Side-chain substitutions in a minibinder against ribosomal protein uS8

The surface that this binder covers on uS8, a protein of the bacterial small ribosomal subunit, consists mostly of loops. They present a leucine, a tyrosine and several glycines, with acidic and basic side chains nearby. The 63-residue binder meets them with two helices and a loop. All structures and effects described here come from computation, and none from experiment.

Target sequence: MSHSDPIADLFTRLRNAAAVGHASLSVPHSKQKEILAKTLVREDVLVEAKVEGKGVEKVLLLKLPAKGTAYLHYKRISKPGQRIYIQVDRIKRIQNGLGLALISTSKGIMTDQEARKAKMGGELLVEIW

Starting binder sequence: GDELKSLEENYEIAKSFAGGDPVATAAILIRYANRKYEDEDDEDRKIFALQFFKSLLIEDLNQ

Predicted starting complex, target first:
Amino acid sequence: MSHSDPIADLFTRLRNAAAVGHASLSVPHSKQKEILAKTLVREDVLVEAKVEGKGVEKVLLLKLPAKGTAYLHYKRISKPGQRIYIQVDRIKRIQNGLGLALISTSKGIMTDQEARKAKMGGELLVEIW
Amino acid sequence: GDELKSLEENYEIAKSFAGGDPVATAAILIRYANRKYEDEDDEDRKIFALQFFKSLLIEDLNQ
Repeated sequence: MSHSDPIADLFTRLRNAAAVGHASLSVPHSKQKEILAKTLVREDVLVEAKVEGKGVEKVLLLKLPAKGTAYLHYKRISKPGQRIYIQVDRIKRIQNGLGLALISTSKGIMTDQEARKAKMGGELLVEIW
Repeated sequence: GDELKSLEENYEIAKSFAGGDPVATAAILIRYANRKYEDEDDEDRKIFALQFFKSLLIEDLNQ
């Protein structure tokens, strides 16, 4: 079975919900989405992320911050058809530090700041601002 | 700190993101400061940055 891009779908839905000012959204669950969402909660991109339901009917319920403070831009970088890896010395600040990037490293998903501090490169997933 | 110019730039970017709304500008700057100065050793730097942002915000509100 070919890979789809459910991560790009997640980011597109987040951007759209933020632009409209929705307080929350629900997406089909996957472990990868859950890990990303929990990272986004830790970084105050999301207020909360909950898993609801069982088995294949599980959903990931995401709560966004107040309109005006929510991030409005999600730029996916690495895609299933074109993976983008970046060495630590090439990790840049997003919007002078007001934004962030998510990087998949051997120690897990972390932000551009965390990856730089850990001196780890990885797969550049998304830039958010 | 390293650069007051950098803090001034971040204030202006946050203000732009917030569409000029002072409450949203403050919220964005607090989020930035919490992320940038996450370590216990950075607490004094965080306080300085937040106080600097507050002074800029007050300056704008008095215009």

Each mutant is made from, and compared with, the best design so far, called the template. Residues belong to the binder unless assigned to the target.

The first mutant is N10->P + R31->E. N10, in helix 1, hydrogen bonds to target N96 and rests on target L98. R31, in helix 2, lies against target D44 and Y71, hydrogen bonding to that tyrosine and the target's T69 backbone. The model predicts greatly impaired binding. No reliable complex emerges, plausibly because proline disrupts the helix, glutamate repels target D44, or both.

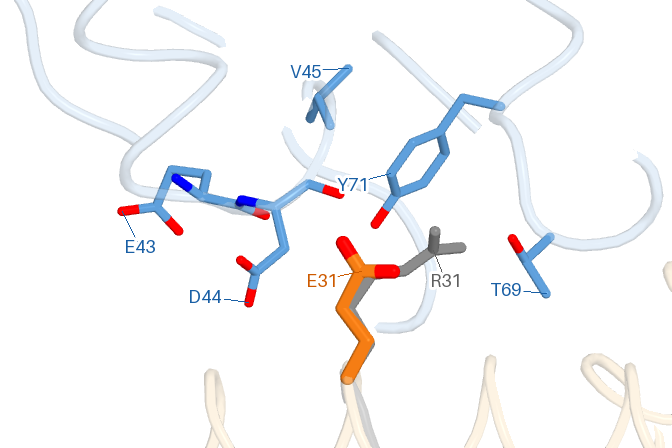
R31->E overlaid on the template's pose near target D44, T69 and Y71, with the old side chain gray, the new one orange and target residues blue. Only one of the repeated predictions is pictured each time, with dashes for its possible hydrogen bonds; the discussion ignores those that don't recur across predictions.

In R35->S + K36->Q, the original arginine forms a salt bridge with target E43 and hydrogen bonds to target E43, Y71 and Q113, while the lysine sits near the like charge of target R93. The target is expected to find this mutant a looser partner. Its placement is uncertain, and losing the arginine's bonds probably outweighs any relief of repulsion.

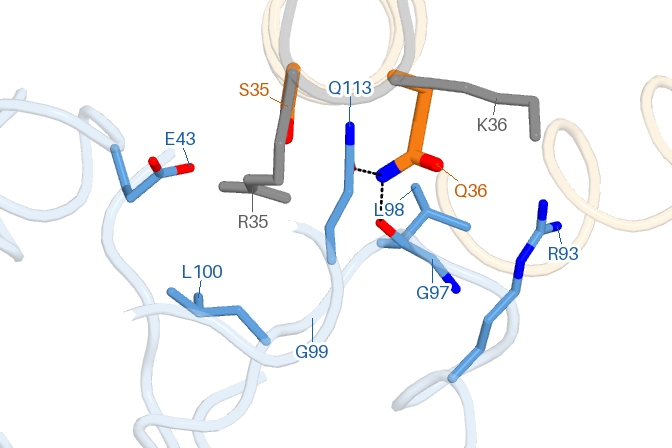
R35->S + K36->Q beside target E43, R93 and Q113.

S6->E replaces a helix 1 serine that only grazes target N96. There is reason to expect stronger binding. The longer, acidic side chain forms a salt bridge with target R93, the likely source of the gain. This mutant becomes the template.

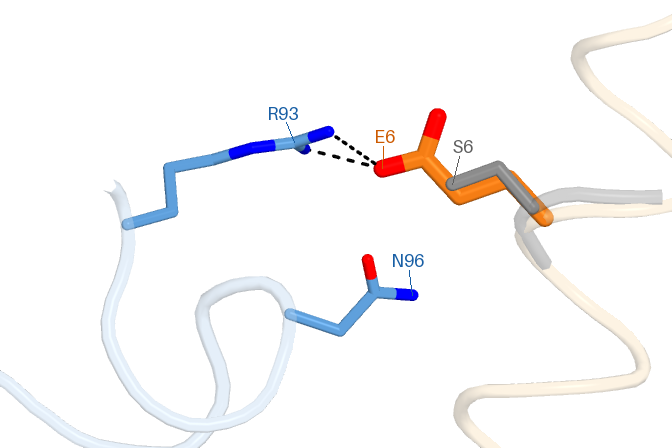
S6->E with target R93 and N96.

A14->G + A27->E changes alanines that lightly touch target L98 and T69, respectively. One would expect this mutant to bind much more weakly than the template. E27 lies against target T69 and I13 gains contact with target N96, so the contacts do not explain the loss. Glycine may destabilize helix 1, or glutamate may be costly to shield from water.

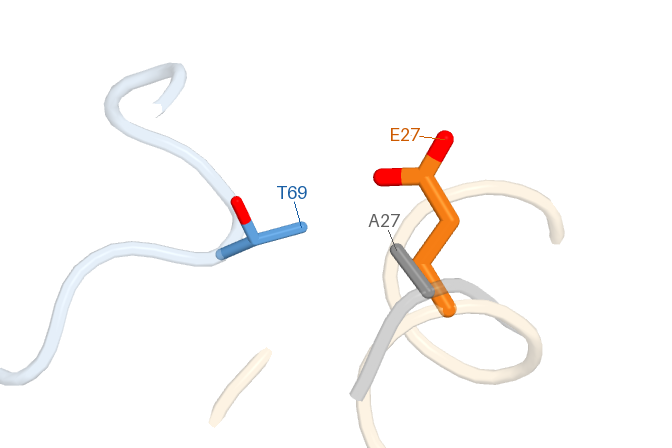
A27->E next to target T69.

R31->N + R35->S replaces both arginines that hydrogen bond to target Y71. The prediction is severely impaired binding, with no dependable docking. Although polar, the new side chains are uncharged and probably too short to reach the same partners.

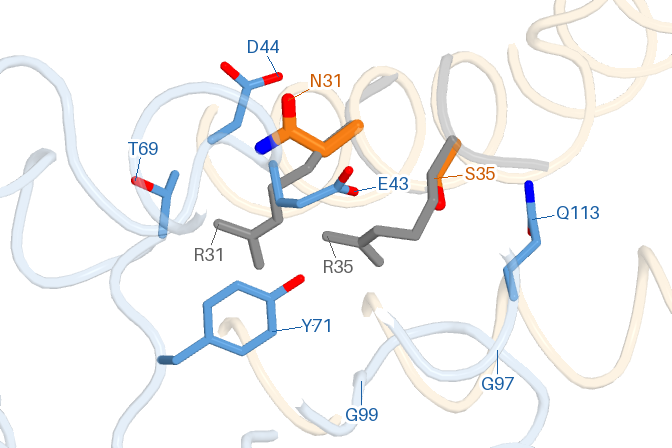
R31->N + R35->S overlaid on the template's pose near target E43, D44 and Y71.

R35->Y + K36->H puts rings in place of the arginine paired with target E43 and the lysine near target R93. The target is predicted to find this a far looser partner. The binding mode is unresolved, but rigid rings seem poor stand-ins for flexible, positive side chains.

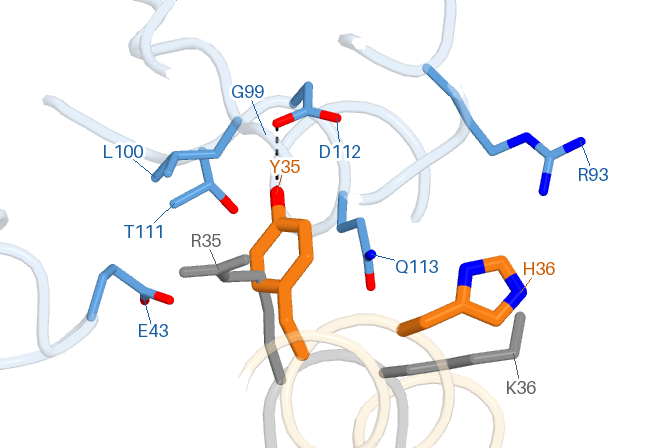
R35->Y + K36->H among target E43, R93 and Q113.

N10->D + I28->V alters the asparagine contacting target N96 and L98 and the isoleucine resting on target T69. There is reason to expect much weaker binding. No convincing complex forms. Both changes look conservative, yet aspartate gives up a hydrogen bond donor and valine some nonpolar reach, and either could matter.

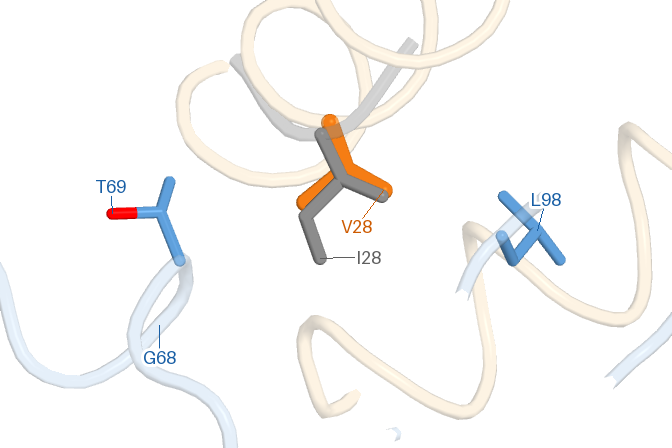
I28->V near target G68, T69 and L98.

E6->S + E38->S replaces the glutamate paired with target R93 and a loop glutamate that bonds to target Q113 and K117 while lying near target E114. One would expect a weaker hold on the target. The serines make only glancing contacts, and the loss of the salt bridges to target R93 and K117 is the likely cause.

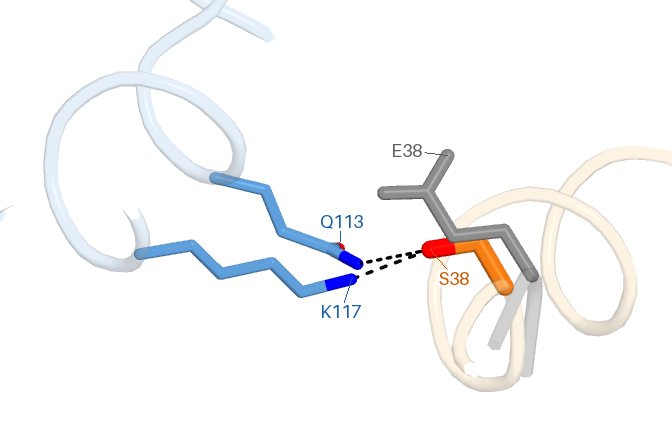
E38->S with target Q113 and K117.

E9->A + R31->A trims a glutamate that skims target N96 and the arginine engaging target D44, T69 and Y71. Modelled binding is greatly impaired, and the binder finds no settled position. R31 is the likelier cause given its contacts, although the pair does not isolate it.

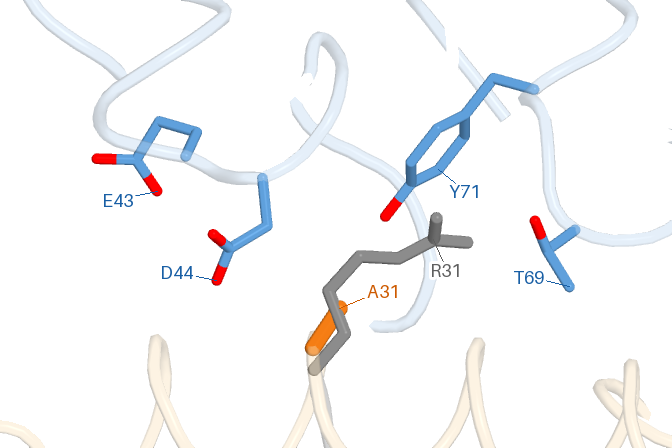
R31->A beside target D44, T69 and Y71.

Y32->W + E38->S enlarges the ring lying over target G97 and L98 and again removes the glutamate bonded to target Q113 and K117. The target is expected to find this an essentially unchanged partner, and the template stays. W32 covers the same residues and S38 hydrogen bonds to target K117, suggesting tolerance at both positions, though opposing effects could cancel.

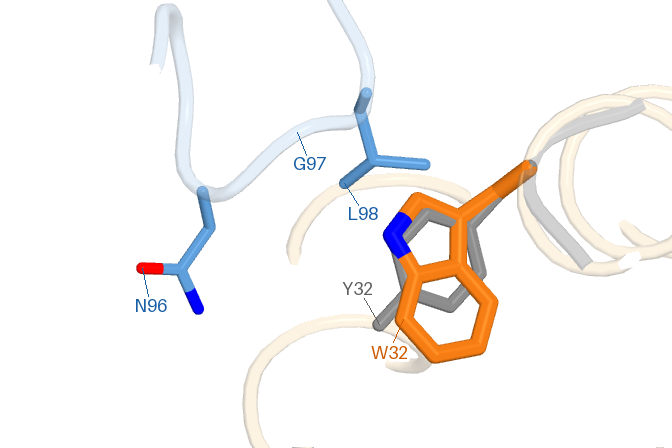
Y32->W with target N96, G97 and L98.

In F17->Y + A24->S, hydroxyls are added to a phenylalanine touching target Q95 and W129 and an alanine touching target G68. Binding is expected to weaken. Y17 instead meets target L72 and hydrogen bonds to the target backbone at A70 and L72, while S24 keeps the alanine's contact. The new bonds may not repay the cost of taking hydroxyls out of water.

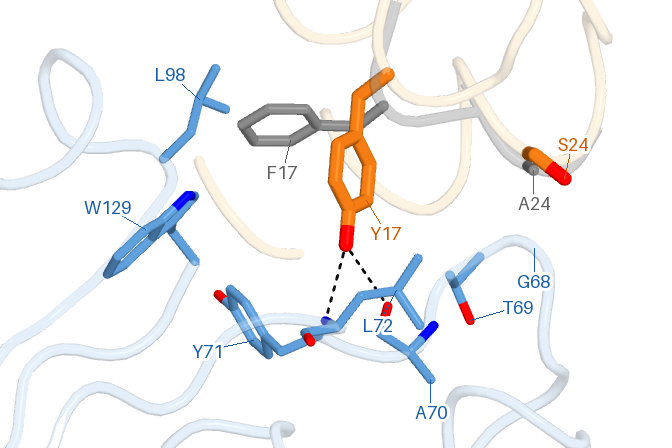
F17->Y + A24->S near target G68, A70, L72 and W129.

E6->V + R35->L makes the partners of target R93 and E43 nonpolar. One would expect far weaker binding than the template's. No trustworthy arrangement is found, consistent with side chains unable to form either salt bridge.

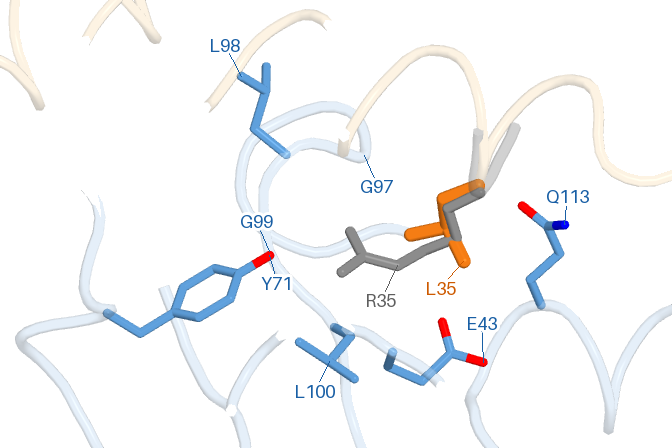
R35->L overlaid on the template's pose near target E43, Y71 and Q113.

F17->L + A33->V changes the phenylalanine against target Q95 and W129 and an alanine with no lasting target contact. The model predicts improved binding. L17, A14 and I28 now close around target L98, and N10 bonds to the backbone of target N96. Meanwhile A24 leaves target G68, I28 leaves target T69, and R31 loses its hydrogen bond to target Y71. Better burial of the target leucine may outweigh these losses, though V33 could contribute indirectly. Both substitutions enter the template.

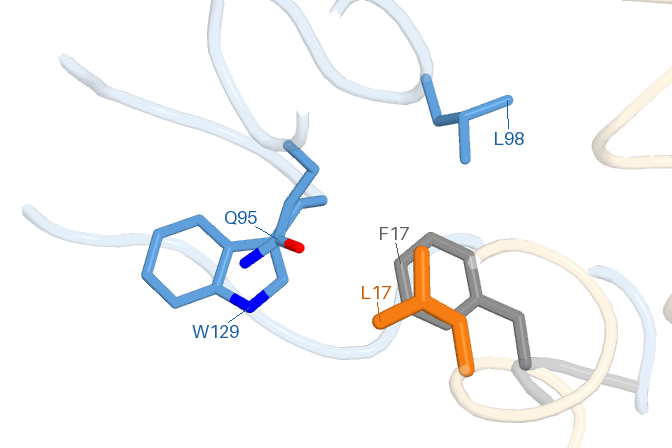
F17->L with target Q95, L98 and W129.

K36->L removes the positive charge near target R93. The target is predicted to find this mutant a looser partner. L36 scarcely reaches target Q113, L17 loses contact with target L98, and E38 loses its bond to target Q113. Removing an apparent repulsion seems to disturb the fit elsewhere.

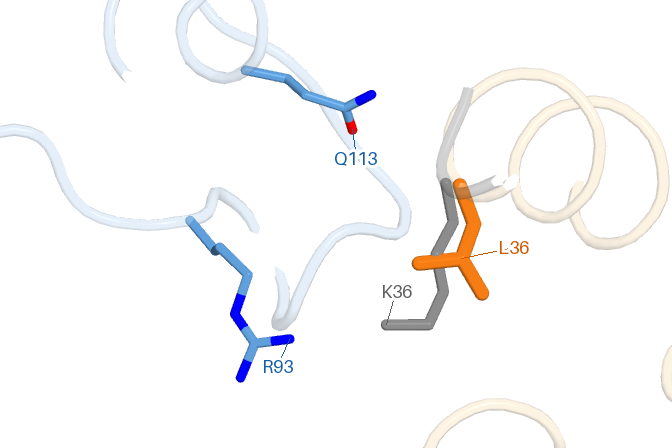
K36->L near target R93 and Q113.

A27->S + R35->S changes an alanine now resting on target T69 and an arginine now hydrogen bonded to target Y71, Q113 and the target backbone at G97 and L98. There is reason to expect much weaker binding. The binder cannot be placed with confidence, probably because serine cannot span the arginine's network.

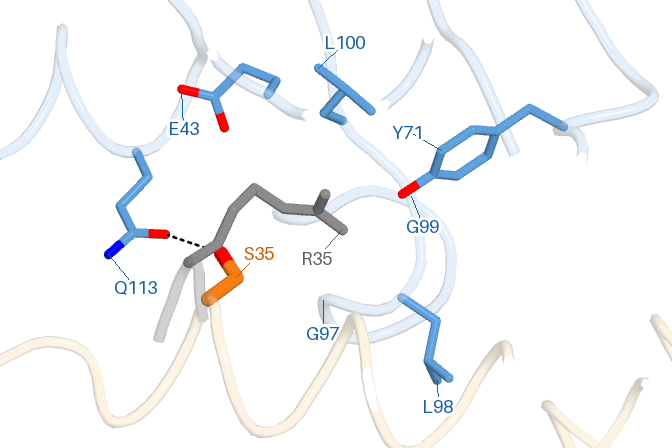
R35->S among target Y71, G97, L98 and Q113.

E6->Q + A27->G neutralizes the partner of target R93 and removes the methyl group on target T69. One would expect this mutant to bind less tightly. Both contacts fade, and although I13 meets target N96, A14, L17 and I28 withdraw from target L98. Lost charge and a more flexible helix could each contribute.

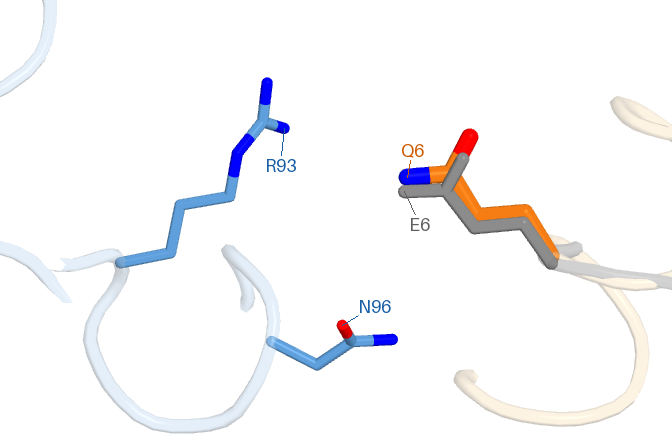
E6->Q beside target R93 and N96.

N34->K + D42->L replaces a helix 2 asparagine that brushes target D44 and a loop aspartate with no persistent target contact. Computed binding improves. K34 forms a salt bridge with target D44, a plausible explanation, though an indirect effect of L42 cannot be excluded. Both are carried forward.

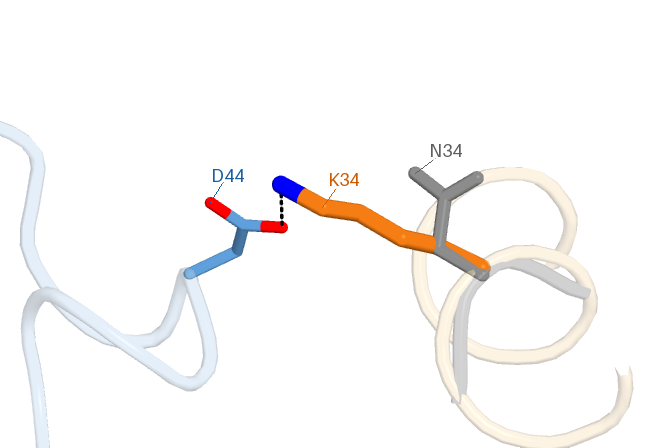
N34->K next to target D44.

I13->L + K36->R changes the isoleucine against target N96 and L98 and the lysine near target R93. The target is expected to find this a tighter partner. L13 contacts target Q95 and L98, R36 grazes target Q113, and R31 regains its hydrogen bond to target Y71. Better nonpolar fit and a repositioned charge may both help, and both substitutions are kept.

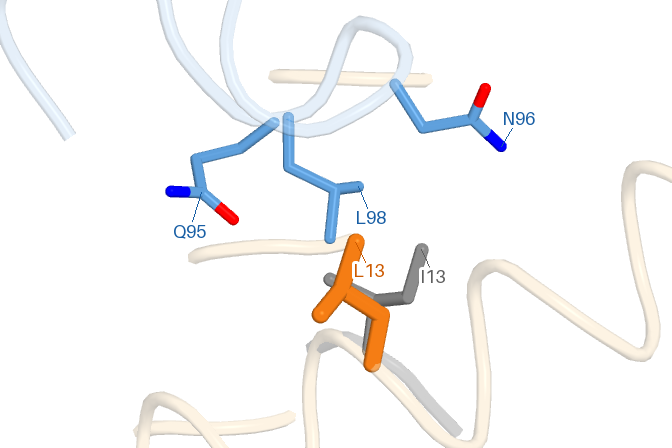
I13->L with target Q95, N96 and L98.

The best design overall is therefore S6->E + I13->L + F17->L + A33->V + N34->K + K36->R + D42->L. Its interface is modelled with confidence, and it is predicted to bind far better than the starting binder.

Final binder sequence: GDELKELEENYELAKSLAGGDPVATAAILIRYVKRRYEDEDLEDRKIFALQFFKSLLIEDLNQ

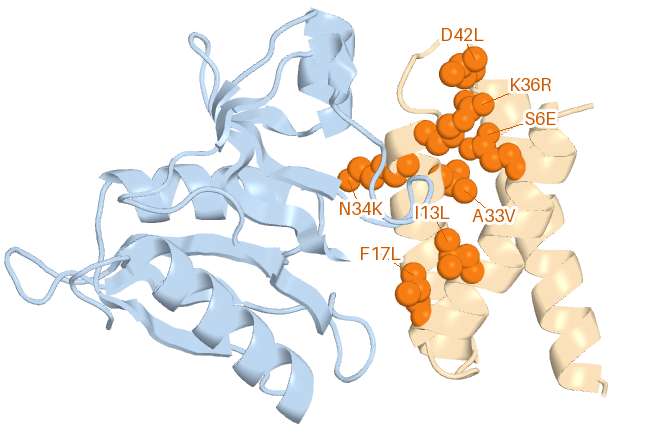
The final complex, with the target pale blue, the binder pale orange and side chains that differ from the start as orange spheres.

The predictions favor a binder that surrounds target L98 with nonpolar side chains: leucines at 13 and 17, isoleucine at 28 and an aromatic ring at 32. Beside these, they favor arginines at 31 and 35, which hydrogen bond to target Y71 and the target's loop backbones, asparagine at 10 for target N96, and alanine at 27 against target T69. Complementary charges complete the interface, with E6 facing target R93, K34 facing target D44, and D39 and the more tolerant E38 facing target K117.

The clearest thing to avoid is replacing either of those arginines, since every mutant that does so is predicted to bind worse, although each carries a second substitution. The predictions also disfavor an uncharged residue at 6 and leucine at 36. On the evidence of paired substitutions only, they argue against proline or aspartate at 10, tyrosine at 17, and glycine at the helical positions 14 and 27.